The starting design is a 121-residue nanobody that sits against a largely helical patch of its target, a PIN domain-containing protein from Bacteroidota. All structures and binding effects described here are computed, not measured.

Target sequence: MNHYFLDTNILVDFLANREPFGKFAMQILNKSLQKEWILWTSDNSILTSYYILSKEIGGSESRSKISRIIKFLEIQPTIKDHIQQALASDFKDLEDGVQHFCAASIEGIQGIITRNKKEFGLSQIPVFEPWELI

Starting design: QVQLVETGGGLVQPGGSLRLSCTASGFTFSKHVMNWVRQAPGKGLEWLSSITAKSRLTLYADSVKGRFTISRDNAKNTLYLQMNSLQPDDTAVYFCAKFADGGSDEIFDYWGQGTQVTVSS

Computed backbone of the complex, before any changes:
């Protein structure tokens, strides 16, 4: 069973139907639906996705879409240690650092899926663009 | 040097069909996702379709799904787009394109000169 962590941008690509990336994100999520992969994200990543999406389509529709997508996801809680590690690291975007250390804490995690590999250049675990896996 | 060359455009009547080709050189075509995009007069780029390196997955924009078919021949470094049931709204310059390598702000890093498709009575 393959375990991958979804970066915020993958969630937003799907939720906002940002083509072509929304179609690629849908194929990634289908792997969870088909029980081939276990897909993870963080509580922080979900809330950031809500914030971004609500500016585009409003709060009510954003809640509806997020309620549906979380059925395909496992959520790893962000804890103090993840934040401390990110603050002590050289990640330039603190949020990306927190996502990284949250992802790295997941037992059996095989990598992070993102469109922005350079943002995760300091990653201690493999980083993939969506089309590298499907 | 990377080159992508689109051919097969032309003038067709509504309801007609065309097949576009894109020949690639200067990179390992068989290892890359390939895309078709178009640009109508005065409009931005519109993504139409993608095909994965080994053709295991094809993806389509809703506007063309069921009418257009993407395919590739890796032995010939050639990408294809079969376009059926063409309508005036399909009039555009059509490009094949390669996704930019990771970390770029650009979606695509290479595309061809394009081929004109005009759908008119």
């Amino acid at each position: 069973m393959n375990h991958y962590f979804l970066d915020t941008n993958i969630l937003v690509d799907f939720l906002a139907n940002r083509e072509p990336f929304g179609k690629f994100a849908m194929q990634i999520l289908n792997k969870s639906l088909q029980k081939e992969w276990i897909l993870w994200t963080s509580d922080n990543s979900i809330l950031t996705s809500y914030y971004i999406l609500s500016k585009e389509i409003g709060g009510s529709e954003s809640r509806s879409k997020i309620s549906r997508i979380i059925k395909f996801l496992e959520i790893q809680p962000t804890i103090k240690d993840h934040i401390q590690q990110a603050l002590a690291s050289d990640f330039k975007d603190l949020e990306d650092g927190v996502q990284h250390f949250c992802a790295a804490s997941i037992e059996g995690i095989q990598g992070i899926i993102t469109r922005n590999k350079k943002e995760f250049g300091l990653s201690q675990i493999p980083v993939f663009e969506p089309w590298e896996l499907i | 040097q990377v080159q992508l060359v689109e051919t097969g455009g032309g003038l067709v009547q509504p309801g007609g069909s065309l097949r576009l080709s894109c020949t690639a050189s200067g990179f390992t075509f068989s290892k890359h996702v390939m895309n078709w995009v178009r640009q109508a007069p005065g409009k931005g780029l519109e993504w139409l379709s993608s095909i994965t390196a080994k053709s295991r997955l094809t993806l389509y924009a809703d506007s063309v799904k069921g009418r257009f078919t993407i395919s590739r021949d890796n032995a010939k470094n050639t990408l294809y787009l079969q376009m059926n049931s063409l309508q005036p709204d399909d009039t555009a310059v059509y490009f094949c394109a390669k996704f930019a390598d990771g970390g770029s702000d650009e979606i695509f890093d290479y595309w061809g000169q394009g081929t004109q498709v005009t759908v008119s009575s």

Numbering runs sequentially along each chain and follows no antibody scheme. The binder's CDR3 lays F99 against target P20, F21, F24 and W131, and I107 against target F21. In CDR1, V33 meets target W131. In CDR2, S50 rests on target F24, L57 on target Q27 and I134, and L59 on target K23, F24 and Q27. From the framework, W47 covers target E19, P20 and K23, while D62 forms a salt bridge with that lysine.

Is the S50->I/A100->Y variant predicted to be a better binder than the starting design?

Prediction: No, worse. Originally, binder S50 lies against target F24, and binder A100 only grazes target E129. The variant has no reliable pose. Both new side chains are larger, so crowding is plausible, but either could be responsible. The starting design remains the running best.

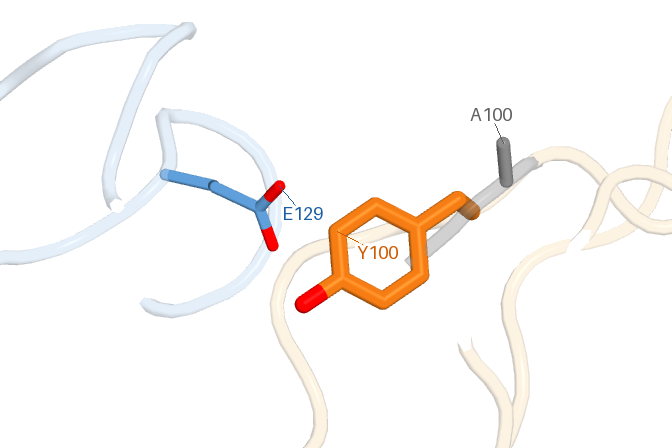
A100->Y laid onto the earlier pose near target E129, with the old side chain gray, the new one orange and the target residue blue. Only one of the repeated predictions is pictured each time, with dashes for its possible hydrogen bonds; the description keeps to bonds found in a majority of the models.

Is the L57->Y design expected to bind less or more avidly than the running best?

Prediction: Less avidly. The leucine fits against target Q27 and I134, whereas with tyrosine the binder cannot be placed with confidence. A long, rigid aromatic side chain may suit this spot less well than a smaller aliphatic one.

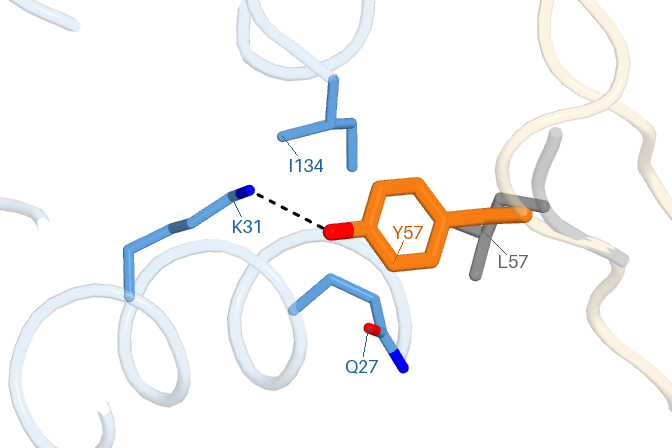
L57->Y beside target Q27, K31 and I134.

Does E106->D/I107->P make this a weaker binder in the model?

Prediction: Stronger, in fact, and this design becomes the running best. Proline keeps isoleucine's contact with target F21, and neither acid at binder position 106 steadily touches the target. Elsewhere, binder L57 gains target F24, binder L59 loses target Q27, and the salt bridge from binder D62 disappears. Proline restricts the backbone and may steady CDR3, although the shorter acid could matter too.

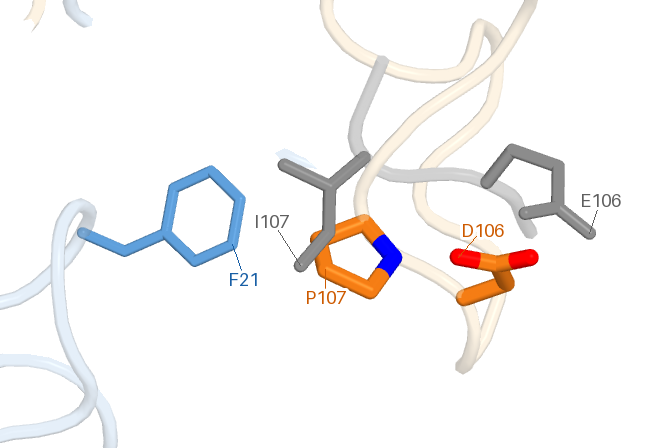
E106->D/I107->P with target F21.

Assume V33->K/L57->Y is introduced. Is binding predicted to drop?

Prediction: Yes, sharply. Binder V33 contacts target W131 and binder L57 contacts target F24, Q27 and I134, but after the replacements no dependable pose emerges. Tyrosine has already fared poorly alone, and a long, charged lysine in place of a compact nonpolar valine may add to the cost.

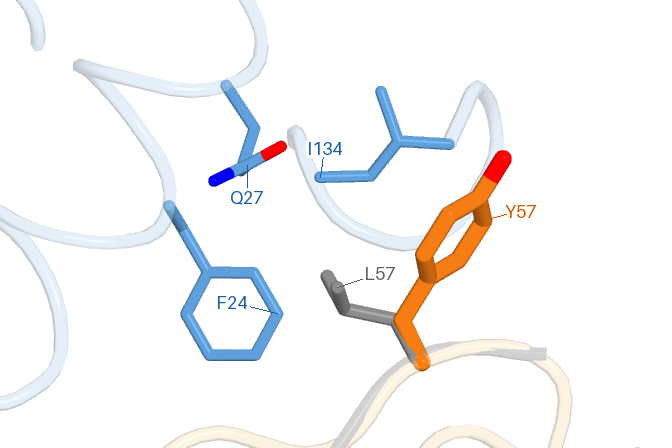
L57->Y laid onto the earlier pose, with target F24, Q27 and I134.

Would you expect D101->E to loosen the binder's hold?

Prediction: No, the hold is about the same, and the running best keeps aspartate. Either acid at this CDR3 position only brushes target K118. The charge is preserved, and the extra methylene finds no new partner.

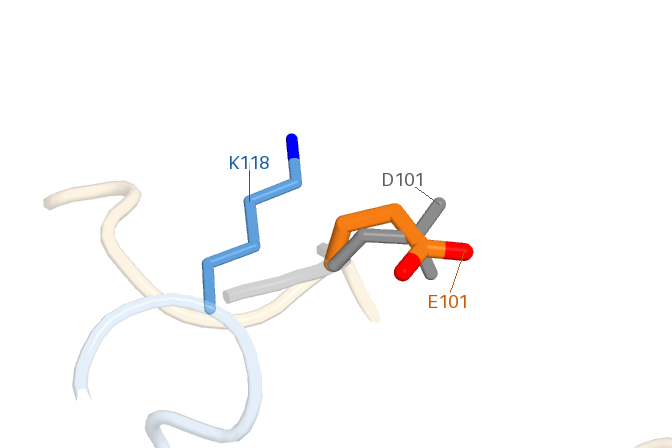
D101->E near target K118.

Is the S50->W variant predicted to be the better binder here?

Prediction: No, far worse. The small CDR2 serine already reaches target F24, and with tryptophan there is no trustworthy pose. The likely reading is that the gap between binder and target helix has no room for a double ring.

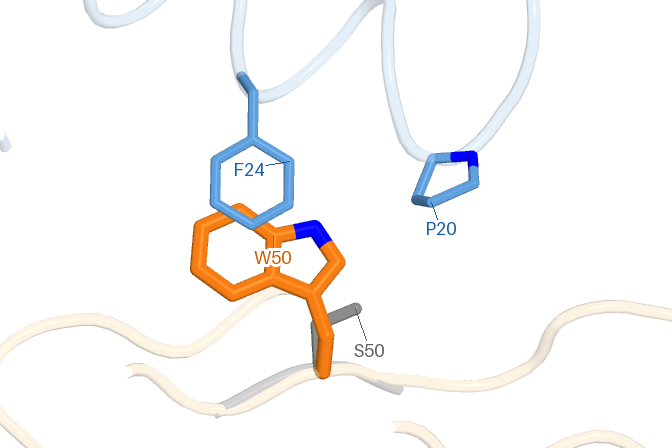
S50->W laid onto the earlier pose, with target P20 and F24.

Does the modelled L57->V/P107->I design bind less or more avidly than the running best?

Prediction: More avidly, so both replacements are carried forward alongside D106. Valine gives up leucine's contact with target F24 but keeps target Q27 and I134, and binder L59 regains target Q27. The restored isoleucine meets target F21, as proline does. A shorter side chain may let CDR2 settle more comfortably, though this pair alone cannot assign the credit.

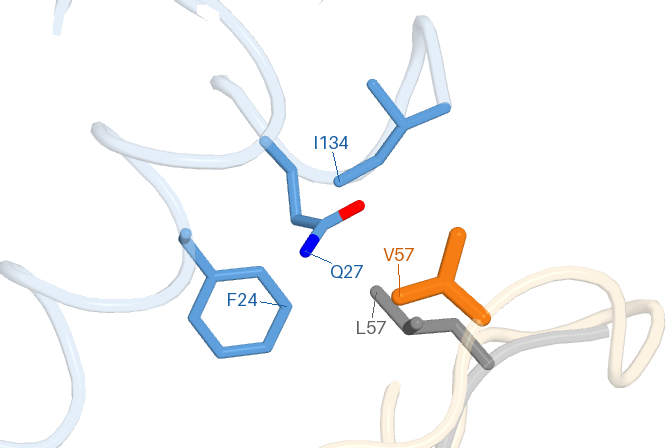
L57->V with target F24, Q27 and I134.

Is V57->L, on its own, computed to make a weaker binder?

Prediction: Yes, weaker, so valine stays. This reversal isolates binder position 57 and shows that valine is preferred in this setting. Both side chains touch target Q27 and I134, so the contacts do not explain the difference. Together with the tyrosine result, it suggests a site that favors compactness.

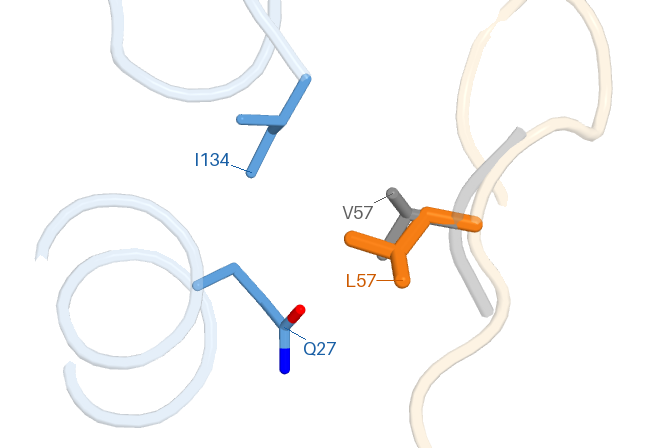
V57->L with target Q27 and I134.

Suppose F99->I/D106->E is introduced. Is binding predicted to fall?

Prediction: No, it stays about level, and the running best is unchanged. Isoleucine keeps target F21 and W131 but loses phenylalanine's contacts with target P20 and F24. Binder V33 and T52 now reach F24, perhaps making up for the missing ring. Binder position 106 still has no steady partner.

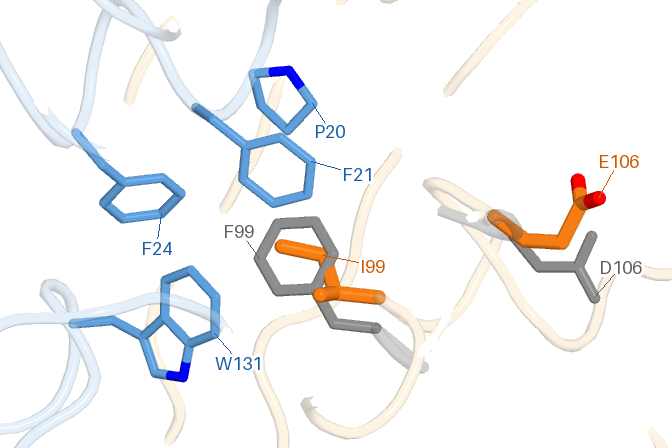
F99->I/D106->E with target P20, F21, F24 and W131.

Would you expect V33->F/G102->H to loosen the binder's grip?

Prediction: Yes, greatly. In the running best, V33 rests on target W131, and CDR3's G102 skims target R115, N116, K118 and E129. The variant finds no convincing pose. Each replacement puts a ring where a small residue lies near the target, and losing glycine also limits backbone flexibility, so either could be at fault.

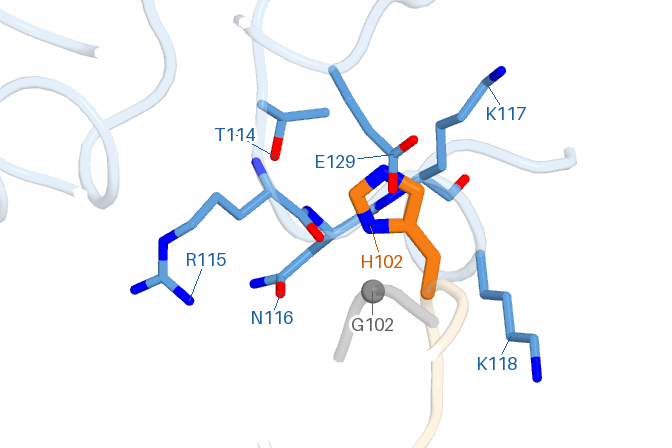
G102->H laid onto the earlier pose, with target T114 through K118 and E129.

Is the V33->Y variant predicted to bind better than the running best?

Prediction: No, far worse. Valine's contact with target W131 gives way to a complex with no reliable arrangement, and here the CDR1 replacement acts alone. Aromatic rings can stack well on tryptophan, but they need room. Excess size would also fit the designs carrying lysine or phenylalanine here.

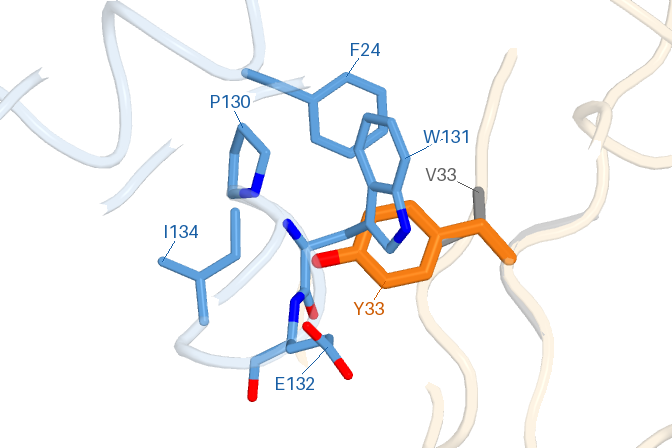
V33->Y laid onto the earlier pose, with target F24, P130, W131, E132 and I134.

Is S50->Y/F99->M expected to make binding less or more avid?

Prediction: Far less avid. Beforehand, binder S50 and F99 both touch target F24, with F99 also covering target P20, F21 and W131. Afterward, the binder's placement is uncertain. Methionine's effect cannot be separated out, but the result agrees with the other enlargements of S50, which point to a tight space.

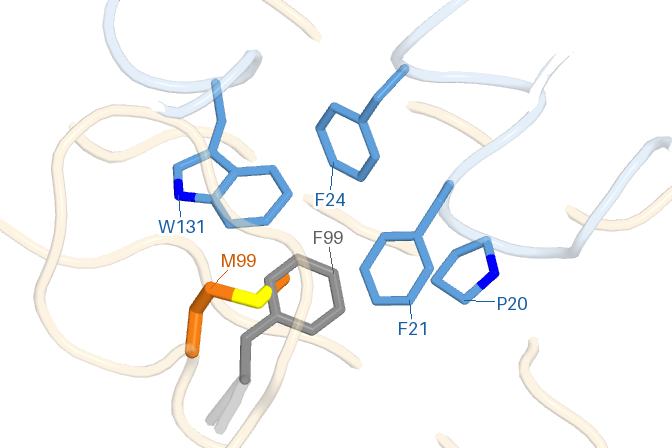
F99->M laid onto the earlier pose, with target P20, F21, F24 and W131.

Does D106->E/I107->P weaken the computed binding?

Prediction: Yes, this is a weaker binder. Proline and isoleucine both contact target F21, and neither acid holds a steady contact, so the interface offers no clear explanation. Proline appears with aspartate in an earlier improvement, which casts some suspicion on glutamate without isolating it.

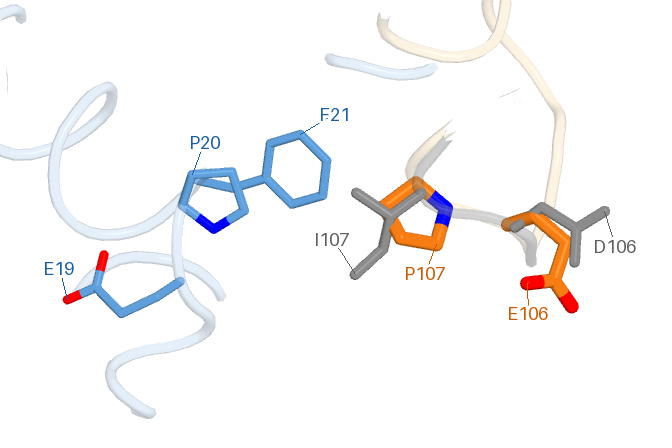
D106->E/I107->P with target E19, P20 and F21.

Assume F99->I/I107->P is introduced. Is binding predicted to drop?

Prediction: No, it rises, and this design becomes the running best. Binder I99 keeps target F21 and W131 while giving up P20 and F24, and binder P107 stays on target F21. Other residues fill in: binder V33 reaches target F24, and binder F108 reaches target P20. Binder V57 loses target Q27, and binder G103 loses a backbone hydrogen bond to target N116.

Neither replacement yields an improvement when paired with D106->E. They may cooperate in reshaping CDR3, or keeping D106 may be what matters.

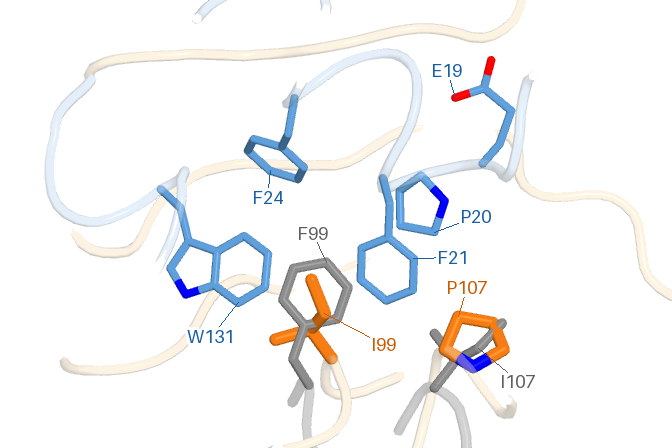
F99->I/I107->P with target E19, P20, F21, F24 and W131.

Would you expect D101->E to loosen the hold of this running best?

Prediction: No, it tightens it, and E101 is carried forward. Aspartate has no steady target contact here, while the longer glutamate just reaches target E129. A faint contact between two acids does not explain a gain. Since the same replacement is neutral in the design with F99 and I107, its value appears to depend on the surrounding loop.

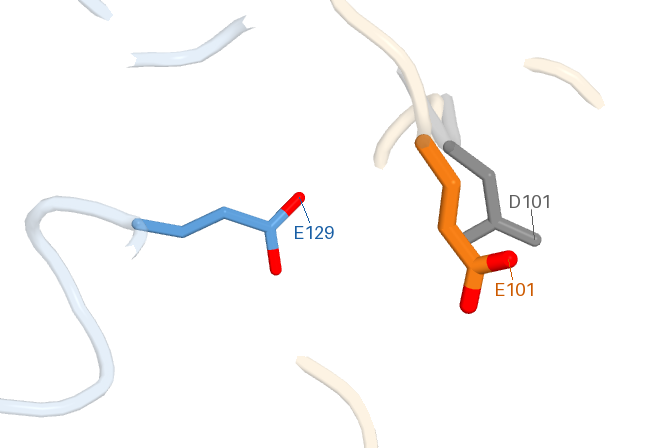
D101->E near target E129.

Is the E101->D/P107->E variant predicted to be the better binder?

Prediction: No, worse, so neither replacement is kept. Binder position 101 trades a light touch on target E129 for one on target K118, and E107 still meets target F21. However, binder G103 and S104 lose their backbone hydrogen bonds with target R115. Undoing the favorable E101 probably contributes, and a flexible, charged glutamate may be a poor substitute for proline beside an aromatic ring.

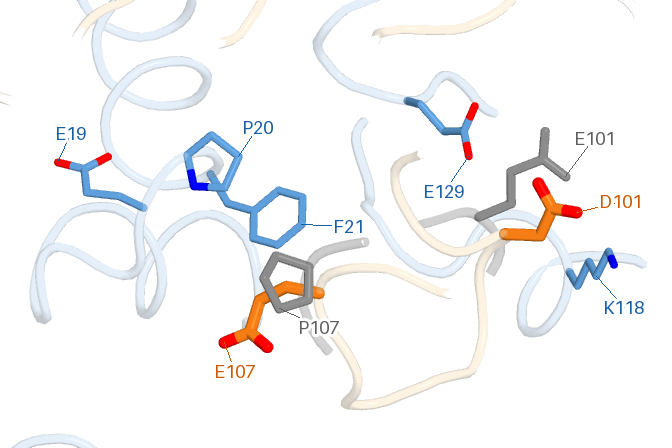
E101->D/P107->E with target E19, P20, F21, K118 and E129.

The best design overall carries L57->V/F99->I/D101->E/E106->D/I107->P. It is predicted to bind far better than the starting design, with a confidently modelled interface.

Final design: QVQLVETGGGLVQPGGSLRLSCTASGFTFSKHVMNWVRQAPGKGLEWLSSITAKSRVTLYADSVKGRFTISRDNAKNTLYLQMNSLQPDDTAVYFCAKIAEGGSDDPFDYWGQGTQVTVSS

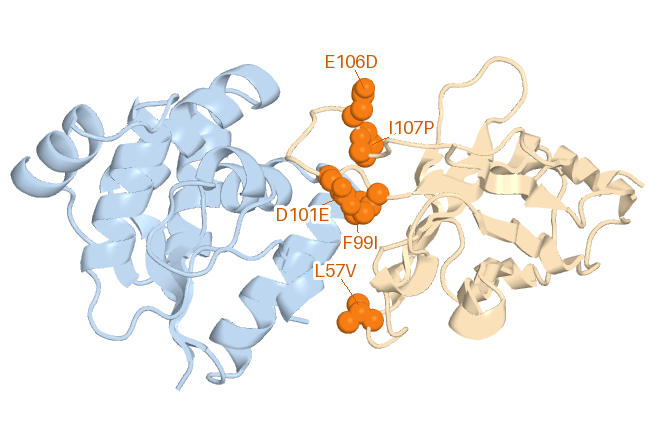
The final complex, with the target pale blue, the binder pale orange and side chains that differ from the start as orange spheres.

Against this target, the predictions favor close, mostly nonpolar packing over its P20, F21, F24 and W131. Compact binder side chains do much of the work: I99 on target F21, F24 and W131, V33 on target F24 and W131, P107 on target F21, and the small S50 and T52 on target F24. Around them, binder V57 meets target I134, while the larger hydrophobic W47, L59 and F108, none of them varied, lie along the target stretch from E19 to Q27.

The modelled hydrogen bonds run from binder G103 and S104 to target R115 and involve backbone, so the shape of CDR3 probably matters. The favored loop combines I99 and P107 with the acids E101 and D106, and is best treated as a set, since neither acid makes a firm target contact and the outcomes depend on context.

The predictions argue against bulky or long side chains at binder positions 33 and 50, and prefer valine to leucine or tyrosine at 57. Enlarging binder A100 or G102, or placing a charge at 107, also deserves caution, although those replacements appear only in pairs.